Engineer: The target is an acyl carrier protein from Streptomyces.

Target sequence: MNDITREITEFLSAALRSEVGPDDDYFELGLADSLFALELVTFVEGRFSLIVEVEDLDLESFRTANRITRFVQRKTGSPEYIENR

Starting minibinder: SEEEAAEASFDREDVVRVSRRLISRLRDPHSEFLREWRANKGTPRAAELVERFKREAVEIADRVFDERPAYRFLRSRQLEKLFKLLEQFLRSQ

Modelled complex:
């Protein structure tokens, strides 16, 4: 598992008091609400030294740890590849 | 631009502090905001509660960003994030 993804799943599991896997949609599972998204954005900004803009608040980008990882990689300029939807 | 230069000098810990202070206001068990919101949903009082919270959020942001002109753009962006997510959250209540 990617180091970024591992850190995000550890945060999610601790914050939501439940085991959260990389592809678990914790909003659909009822583990989180939209206010939690602000806490999650705060964690991402602080841990990865980036700014999440209002334009970045696409809920699809923050629904799973894997999607957040892709967002972090895009914002930090990781050059590997960008998965198209 | 001057806004982009200000962002480059902006301490990321100030962004984290603003967000955490605002979140703690919503989750304070003694604030009663969510209890009053649920009790008044769909009435003019619910709108008044939201406006009061937004004013408190502006005051917190002002204190953290020190109202310096170089930070005004970033302050506005943090508040927009909060208000967008707050609306989504309240709609689910």
């Amino acid at each position: 598992m990617n180091d970024i993804t591992r850190e995000i799943t550890e945060f999610l599991s601790a914050a939501l008091r439940s085991e959260v896997g990389p592809d678990d949609d914790y909003f659909e599972l009822g583990l989180a609400d939209s206010l939690f998204a602000l806490e999650l954005v705060t964690f991402v900004e602080g841990r990865f030294s980036l700014i999440v803009e209002v334009e970045d608040l696409d809920l699809e980008s923050f629904r799973t740890a894997n999607r957040i990882t892709r967002f972090v990689q895009r914002k930090t300029g990781s050059p590997e590849y960008i998965e198209n939807r | 631009s001057e806004e982009e230069a200000a962002e480059a000098s902006f301490d990321r810990e100030d962004v984290v502090r603003v967000s955490r202070r605002l979140i703690s206001r919503l989750r304070d068990p003694h604030s009663e905001f969510l209890r009053e919101w649920r009790a008044n949903k769909g009435t003019p009082r619910a709108a008044e509660l939201v406006e009061r919270f937004k004013r408190e959020a502006v005051e917190i942001a002002d204190r953290v960003f020190d109202e310096r002109p170089a930070y005004r753009f970033l302050r506005s962006r943090q508040l927009e994030k909060l208000f967008k997510l707050l609306e989504q959250f309240l709609r689910s209540q």

Analyst: All structures and binding changes here are computed predictions, not measurements.

Engineer: The first mutant changes the binder's Arg77 to Lys and Leu85 to Lys, both in helix 4. Arg77 forms salt bridges with target Glu53 and Glu55, while Leu85 rests on target Ala37, Leu38 and Leu57. Is this harmful or helpful?

Analyst: Very harmful, as predicted, with no reliable bound arrangement. Burying a charge in that nonpolar patch is the likelier problem, though either replacement could contribute.

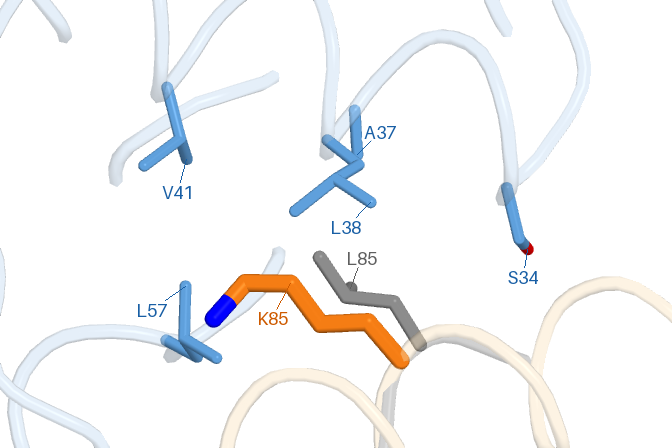
Leu85 to Lys near target Ala37, Leu38 and Leu57, with the old side chain gray, the new one orange and target residues blue. Only one of the repeated predictions is pictured each time, with dashes for its possible hydrogen bonds; the text follows the consensus of the predictions, so the two can differ.

Engineer: Binder Glu4, in helix 1, has no consistent contact, and Leu26, in helix 2, lies against target Leu35. Which direction does binding move with Glu4 to Ala and Leu26 to Ile?

Analyst: Upward, in the prediction, so this becomes the parent sequence. Ile26 keeps the Leu35 contact and Ala4 grazes target Ile51, although binder Arg27 loses its salt bridge to target Glu39. These contacts don't clearly explain the gain.

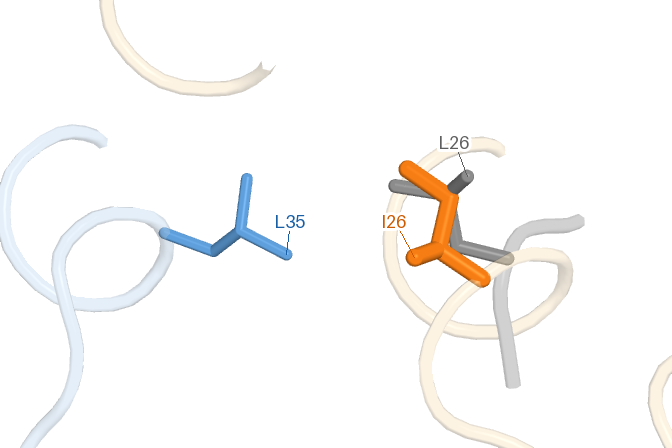
Leu26 to Ile beside target Leu35.

Engineer: Binder Arg12, in helix 2, sits against target Gly46, and Gln88, in helix 4, brushes target Ser34 and Leu59. What happens with Arg12 to Lys and Gln88 to Asn?

Analyst: Predicted binding gets weaker. Lys12 only grazes target Glu45, Asn88 only grazes Ser34, and binder Lys84 loses its hydrogen bonds to the target backbone. The shorter side chains may fit less well.

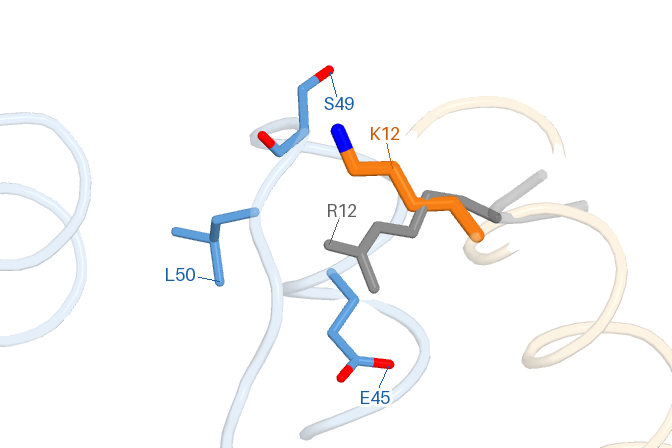
Arg12 to Lys near target Glu45, Ser49 and Leu50.

Engineer: Binder Leu85 contacts target Ser34, Ala37 and Leu38, with a backbone hydrogen bond to Ser34. What consequence does Leu85 to His have, together with Gln88 to Asn?

Analyst: Modelled binding becomes far weaker, and the binder has no dependable placement. A polar ring probably suits that greasy patch poorly, but Asn88 may share the blame.

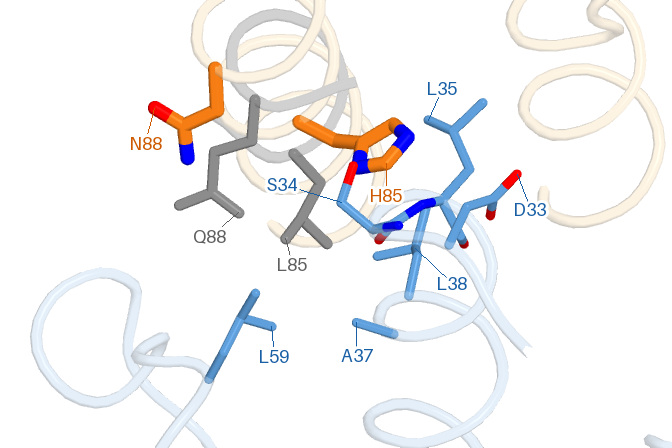
Leu85 to His and Gln88 to Asn near target Ser34, Ala37, Leu38 and Leu59.

Engineer: In binder helix 4, Glu80 touches target Val54, while Phe89 lies on target Asp33 and Leu35 and makes a backbone hydrogen bond to Ser34. Are Glu80 to Lys and Phe89 to Tyr harmful or helpful?

Analyst: Neither; the prediction is roughly neutral, so the parent sequence stays. Lys80 just brushes Val54. Tyr89 keeps phenylalanine's contacts, presumably because the aromatic ring survives.

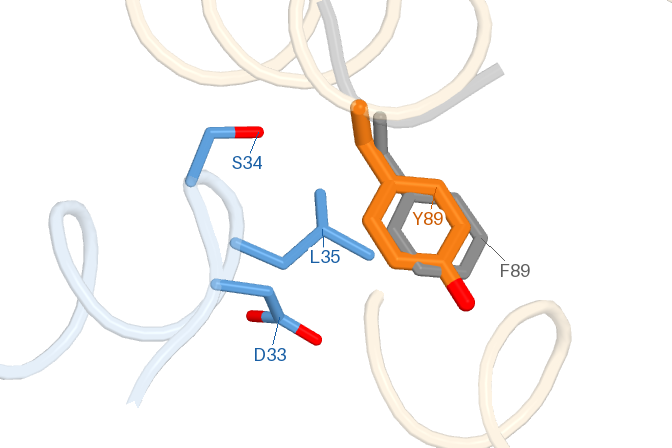
Phe89 to Tyr beside target Asp33, Ser34 and Leu35.

Engineer: Binder Lys84, in helix 4, leans on target Leu57 and hydrogen-bonds to the backbone there and at Val54. Arg12 still meets target Gly46. Which way does binding move with Arg12 to Tyr and Lys84 to Leu?

Analyst: Nowhere; it is predicted to stay about flat. Tyr12 covers target Thr42 and Gly46, and Leu84 keeps the Leu57 contact without the hydrogen bonds. Added packing may offset their loss.

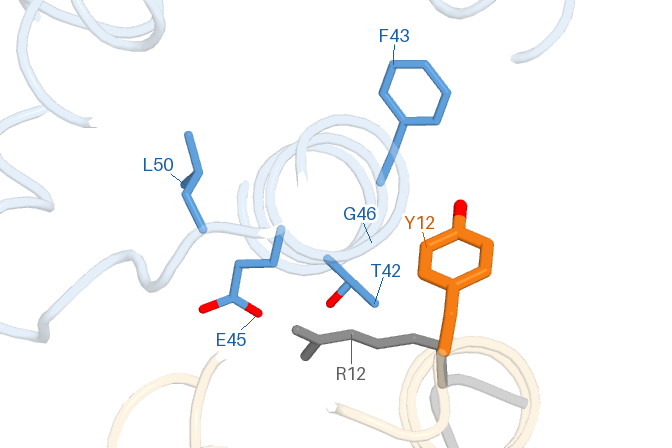
Arg12 to Tyr near target Thr42 and Gly46.

Engineer: Binder Lys81, a turn from Lys84, forms a salt bridge with target Glu45, hydrogen-bonds to the Val52 backbone and touches Leu57. What happens with Lys81 to Tyr and Lys84 to Tyr?

Analyst: Expected binding gets much weaker, with no credible complex. Tyrosine cannot replace Lys81's charge pairing, and the bulky rings may crowd the site.

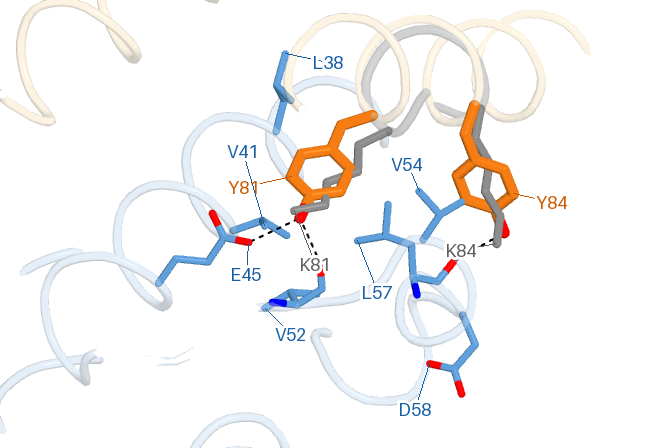
Lys81 to Tyr and Lys84 to Tyr near target Glu45, Val52, Val54 and Leu57.

Engineer: Binder Ile23, in helix 2, rests on target Leu35. What follows from Ile23 to Met, along with Arg12 to Phe at the Gly46 contact?

Analyst: Binding becomes far weaker in the prediction, which finds no convincing placement. Since a ring was tolerated at position 12, suspicion leans toward losing isoleucine's branched shape, but nothing isolates it.

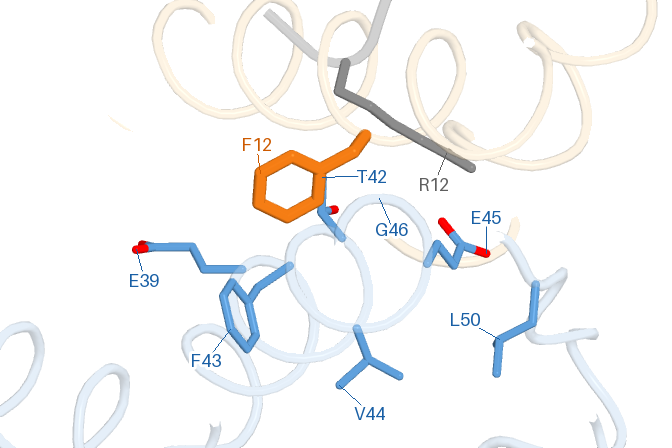
Arg12 to Phe near target Thr42, Glu45 and Gly46.

Engineer: Binder Glu7, in helix 1, has no regular partner. Arg27, in helix 2, forms a salt bridge with target Asp33 and touches Leu35. Do Glu7 to Asn and Arg27 to Gln harm or help?

Analyst: They are predicted to harm. Asn7 also has no partner, and Gln27 only skims Asp33. Binder Glu80 loses target Val54, and Lys84 its hydrogen bond to target Leu57, so the cost may be spread across the interface.

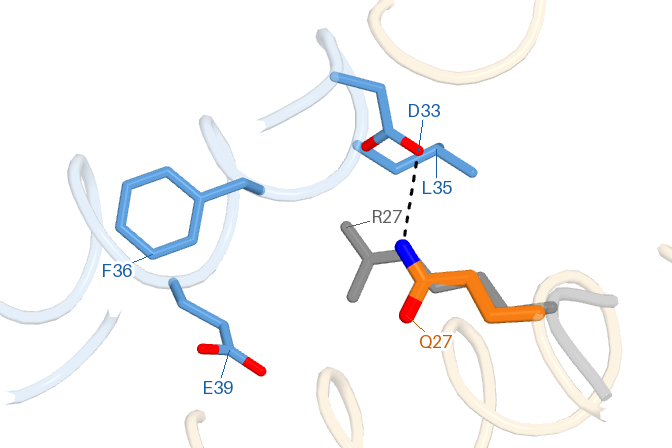
Arg27 to Gln near target Asp33 and Leu35.

Engineer: Binder Lys84 still holds the target backbone at Val54 and Leu57, and Gln88 brushes Ser34 and Leu59. Where does binding go with Lys84 to Val and Gln88 to Leu?

Analyst: Computed binding stays roughly level. Val84 sits on Leu57 and Leu88 on Leu59, so nonpolar contact plausibly makes up for the missing hydrogen bonds.

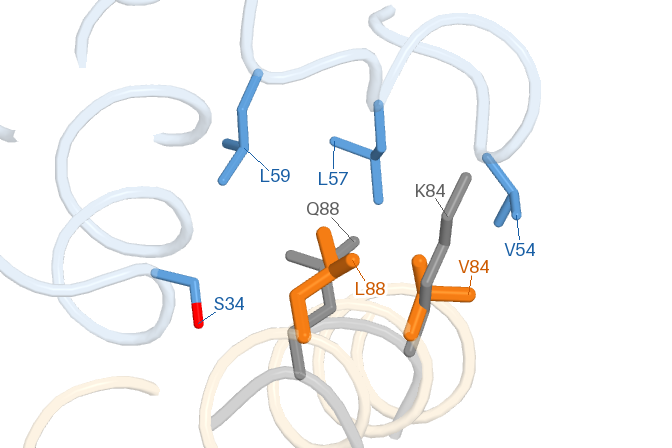
Lys84 to Val and Gln88 to Leu near target Leu57 and Leu59.

Engineer: Binder Asp14, in helix 2, has no stable contact, while Arg27 retains target Asp33 and Leu35. What happens with Asp14 to Glu and Arg27 to Glu?

Analyst: Predicted binding improves greatly, making this the parent sequence. Glu14 has no stable contact either, and Glu27 keeps Leu35 without the salt bridge. Binder Arg12 shifts to target Ser49, Ile23 gains target Glu39, and His30 gains target Asp33, while a few other contacts fade. Helix 2 may seat better, or less positive charge may suit its own basic neighbours, but neither replacement can be credited alone.

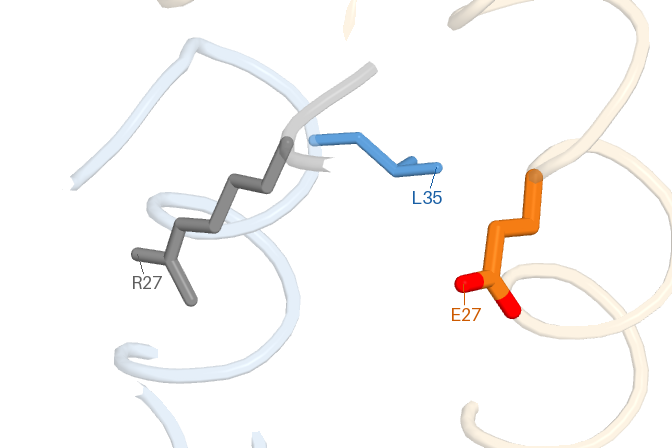
Arg27 to Glu beside target Leu35.

Engineer: In binder helix 4, Gln78 grazes target Leu38 and Thr42, and Glu80 touches Val54. What consequence do Gln78 to Arg and Glu80 to Lys have?

Analyst: Essentially none, by prediction. Arg78 adds a hydrogen bond to Thr42 and a salt bridge to target Glu45, and Lys80 keeps Val54. The new polar bonds may only repay the cost of shedding water.

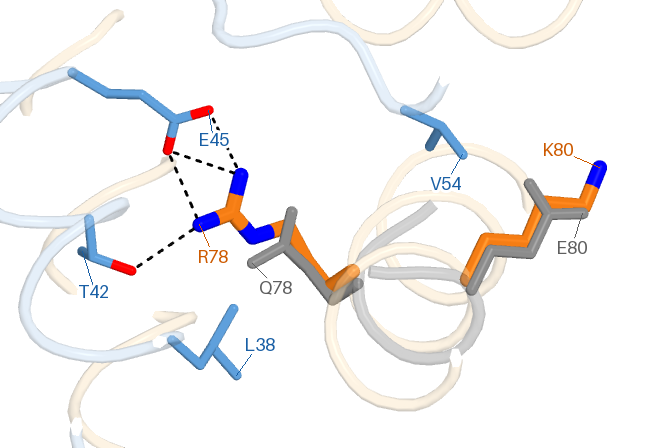
Gln78 to Arg and Glu80 to Lys near target Thr42, Glu45 and Val54.

Engineer: Binder Leu85 now covers target Ala37, Leu38 and Leu57, and Phe89 covers target Phe27, Asp33 and Ser34. Are Leu85 to Thr and Phe89 to Met harmful or helpful?

Analyst: Severely harmful, in the model. The binder shifts, and neither new residue holds a contact. Threonine is probably too small and polar, and methionine lacks the flat ring.

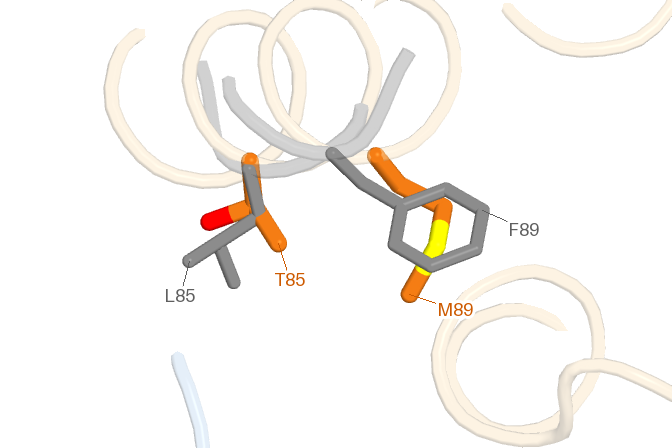
Leu85 to Thr and Phe89 to Met, with no target residue near enough to draw.

Engineer: Binder Arg20, in helix 2, lightly touches target Glu39 and Thr42, and Glu80 meets Val54. Which direction does binding take with Arg20 to Asn and Glu80 to Asp?

Analyst: Sharply downward, as computed, with no trustworthy binding position. Such modest contacts don't explain that. Asparagine and aspartate both favor helices less, which might matter.

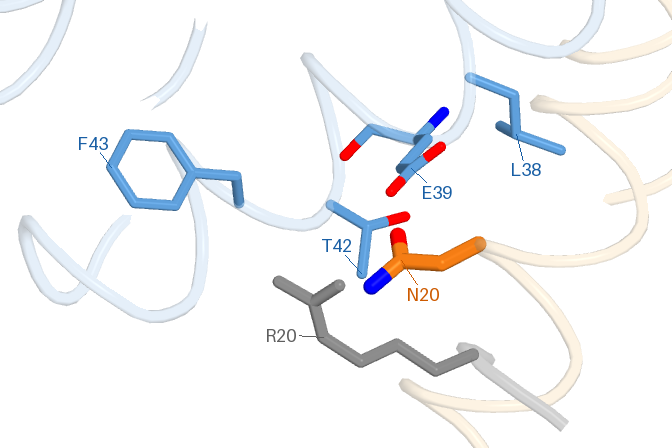
Arg20 to Asn near target Glu39 and Thr42.

Engineer: Binder Val16, a turn before Arg20, skims target Thr42 and Gly46. What happens with Val16 to Asn and Arg20 to Gln?

Analyst: Nothing really; predicted binding is roughly unchanged. Asn16 hydrogen-bonds to the Thr42 backbone and Gln20 settles against Thr42, suggesting that this edge accepts neutral polar groups.

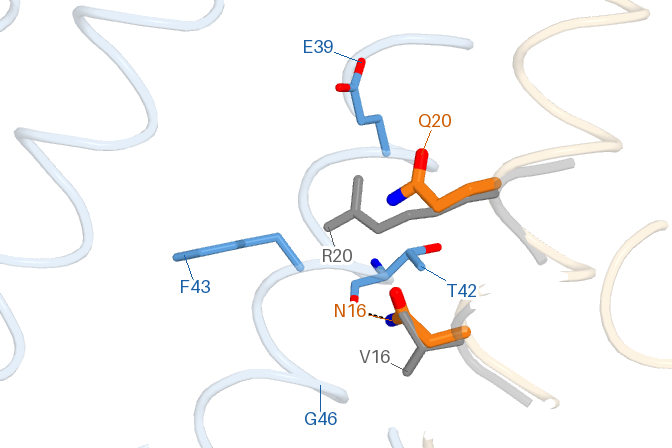
Val16 to Asn and Arg20 to Gln near target Glu39, Thr42 and Gly46.

Engineer: Binder Gln88 now touches target Leu59 and hydrogen-bonds to its backbone, as Lys84 does with Leu57, besides its bond to Val54. What results from Lys84 to Arg and Gln88 to Leu?

Analyst: Modelled binding becomes weaker. Arg84 lies on Val54 and Leu57, and Leu88 on target Asp58 and Leu59, without those hydrogen bonds. Leu88 was tolerated earlier, so perhaps arginine fits poorly, or Gln88 matters more in this parent sequence.

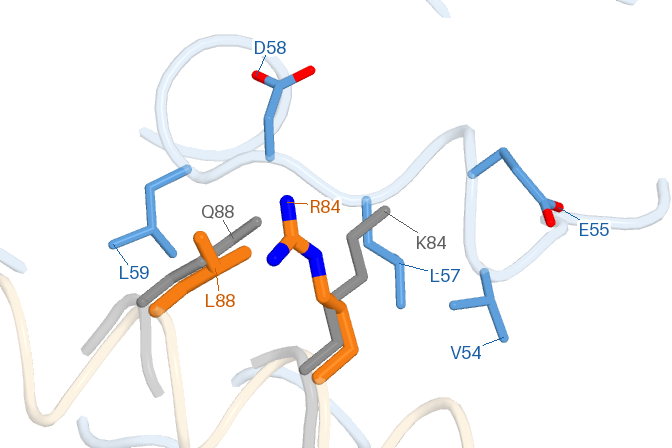
Lys84 to Arg and Gln88 to Leu near target Val54, Leu57, Asp58 and Leu59.

Engineer: Which design is best overall?

Analyst: The one carrying Glu4 to Ala, Asp14 to Glu, Leu26 to Ile and Arg27 to Glu. It is predicted to bind far better than the start, with a confidently modelled interface.

Final sequence: SEEAAAEASFDREEVVRVSRRLISRIEDPHSEFLREWRANKGTPRAAELVERFKREAVEIADRVFDERPAYRFLRSRQLEKLFKLLEQFLRSQ

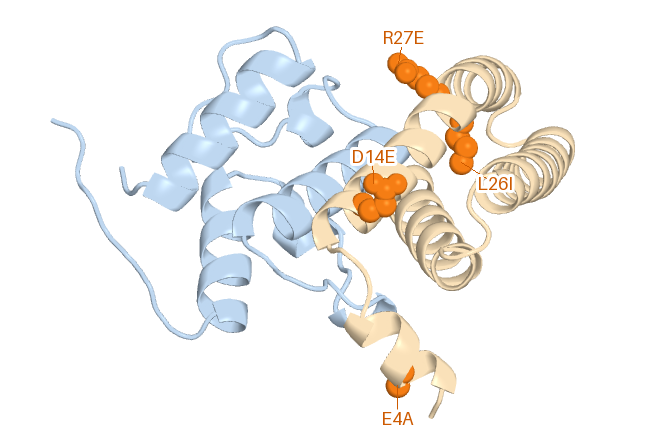
The final complex, with the target pale blue, the binder pale orange and the changed side chains as orange spheres.

Engineer: What does this target want from a binder?

Analyst: The predictions favor a nonpolar core with well-placed polar partners, though replacements always came in pairs, so individual roles are inferred. Binder helix 2 covers target Leu35 with branched Ile23 and Ile26, joined by Glu27 and His30. Helix 4 supplies Leu82 against target Leu38, Leu85 against target Ala37, Leu38 and Leu57, and an aromatic ring at 89 near target Asp33 and Ser34. Binder Lys81 provides a long, positive side chain for target Glu45.

Binder Lys84 and Gln88 bond to the target backbone, although aliphatic residues there were tolerated in an earlier parent sequence. The predictions argue against polar or charged residues at binder position 85, tyrosines at both 81 and 84, and shortening 20 and 80 together. Extra salt bridges to this acidic target do not reliably improve predicted binding.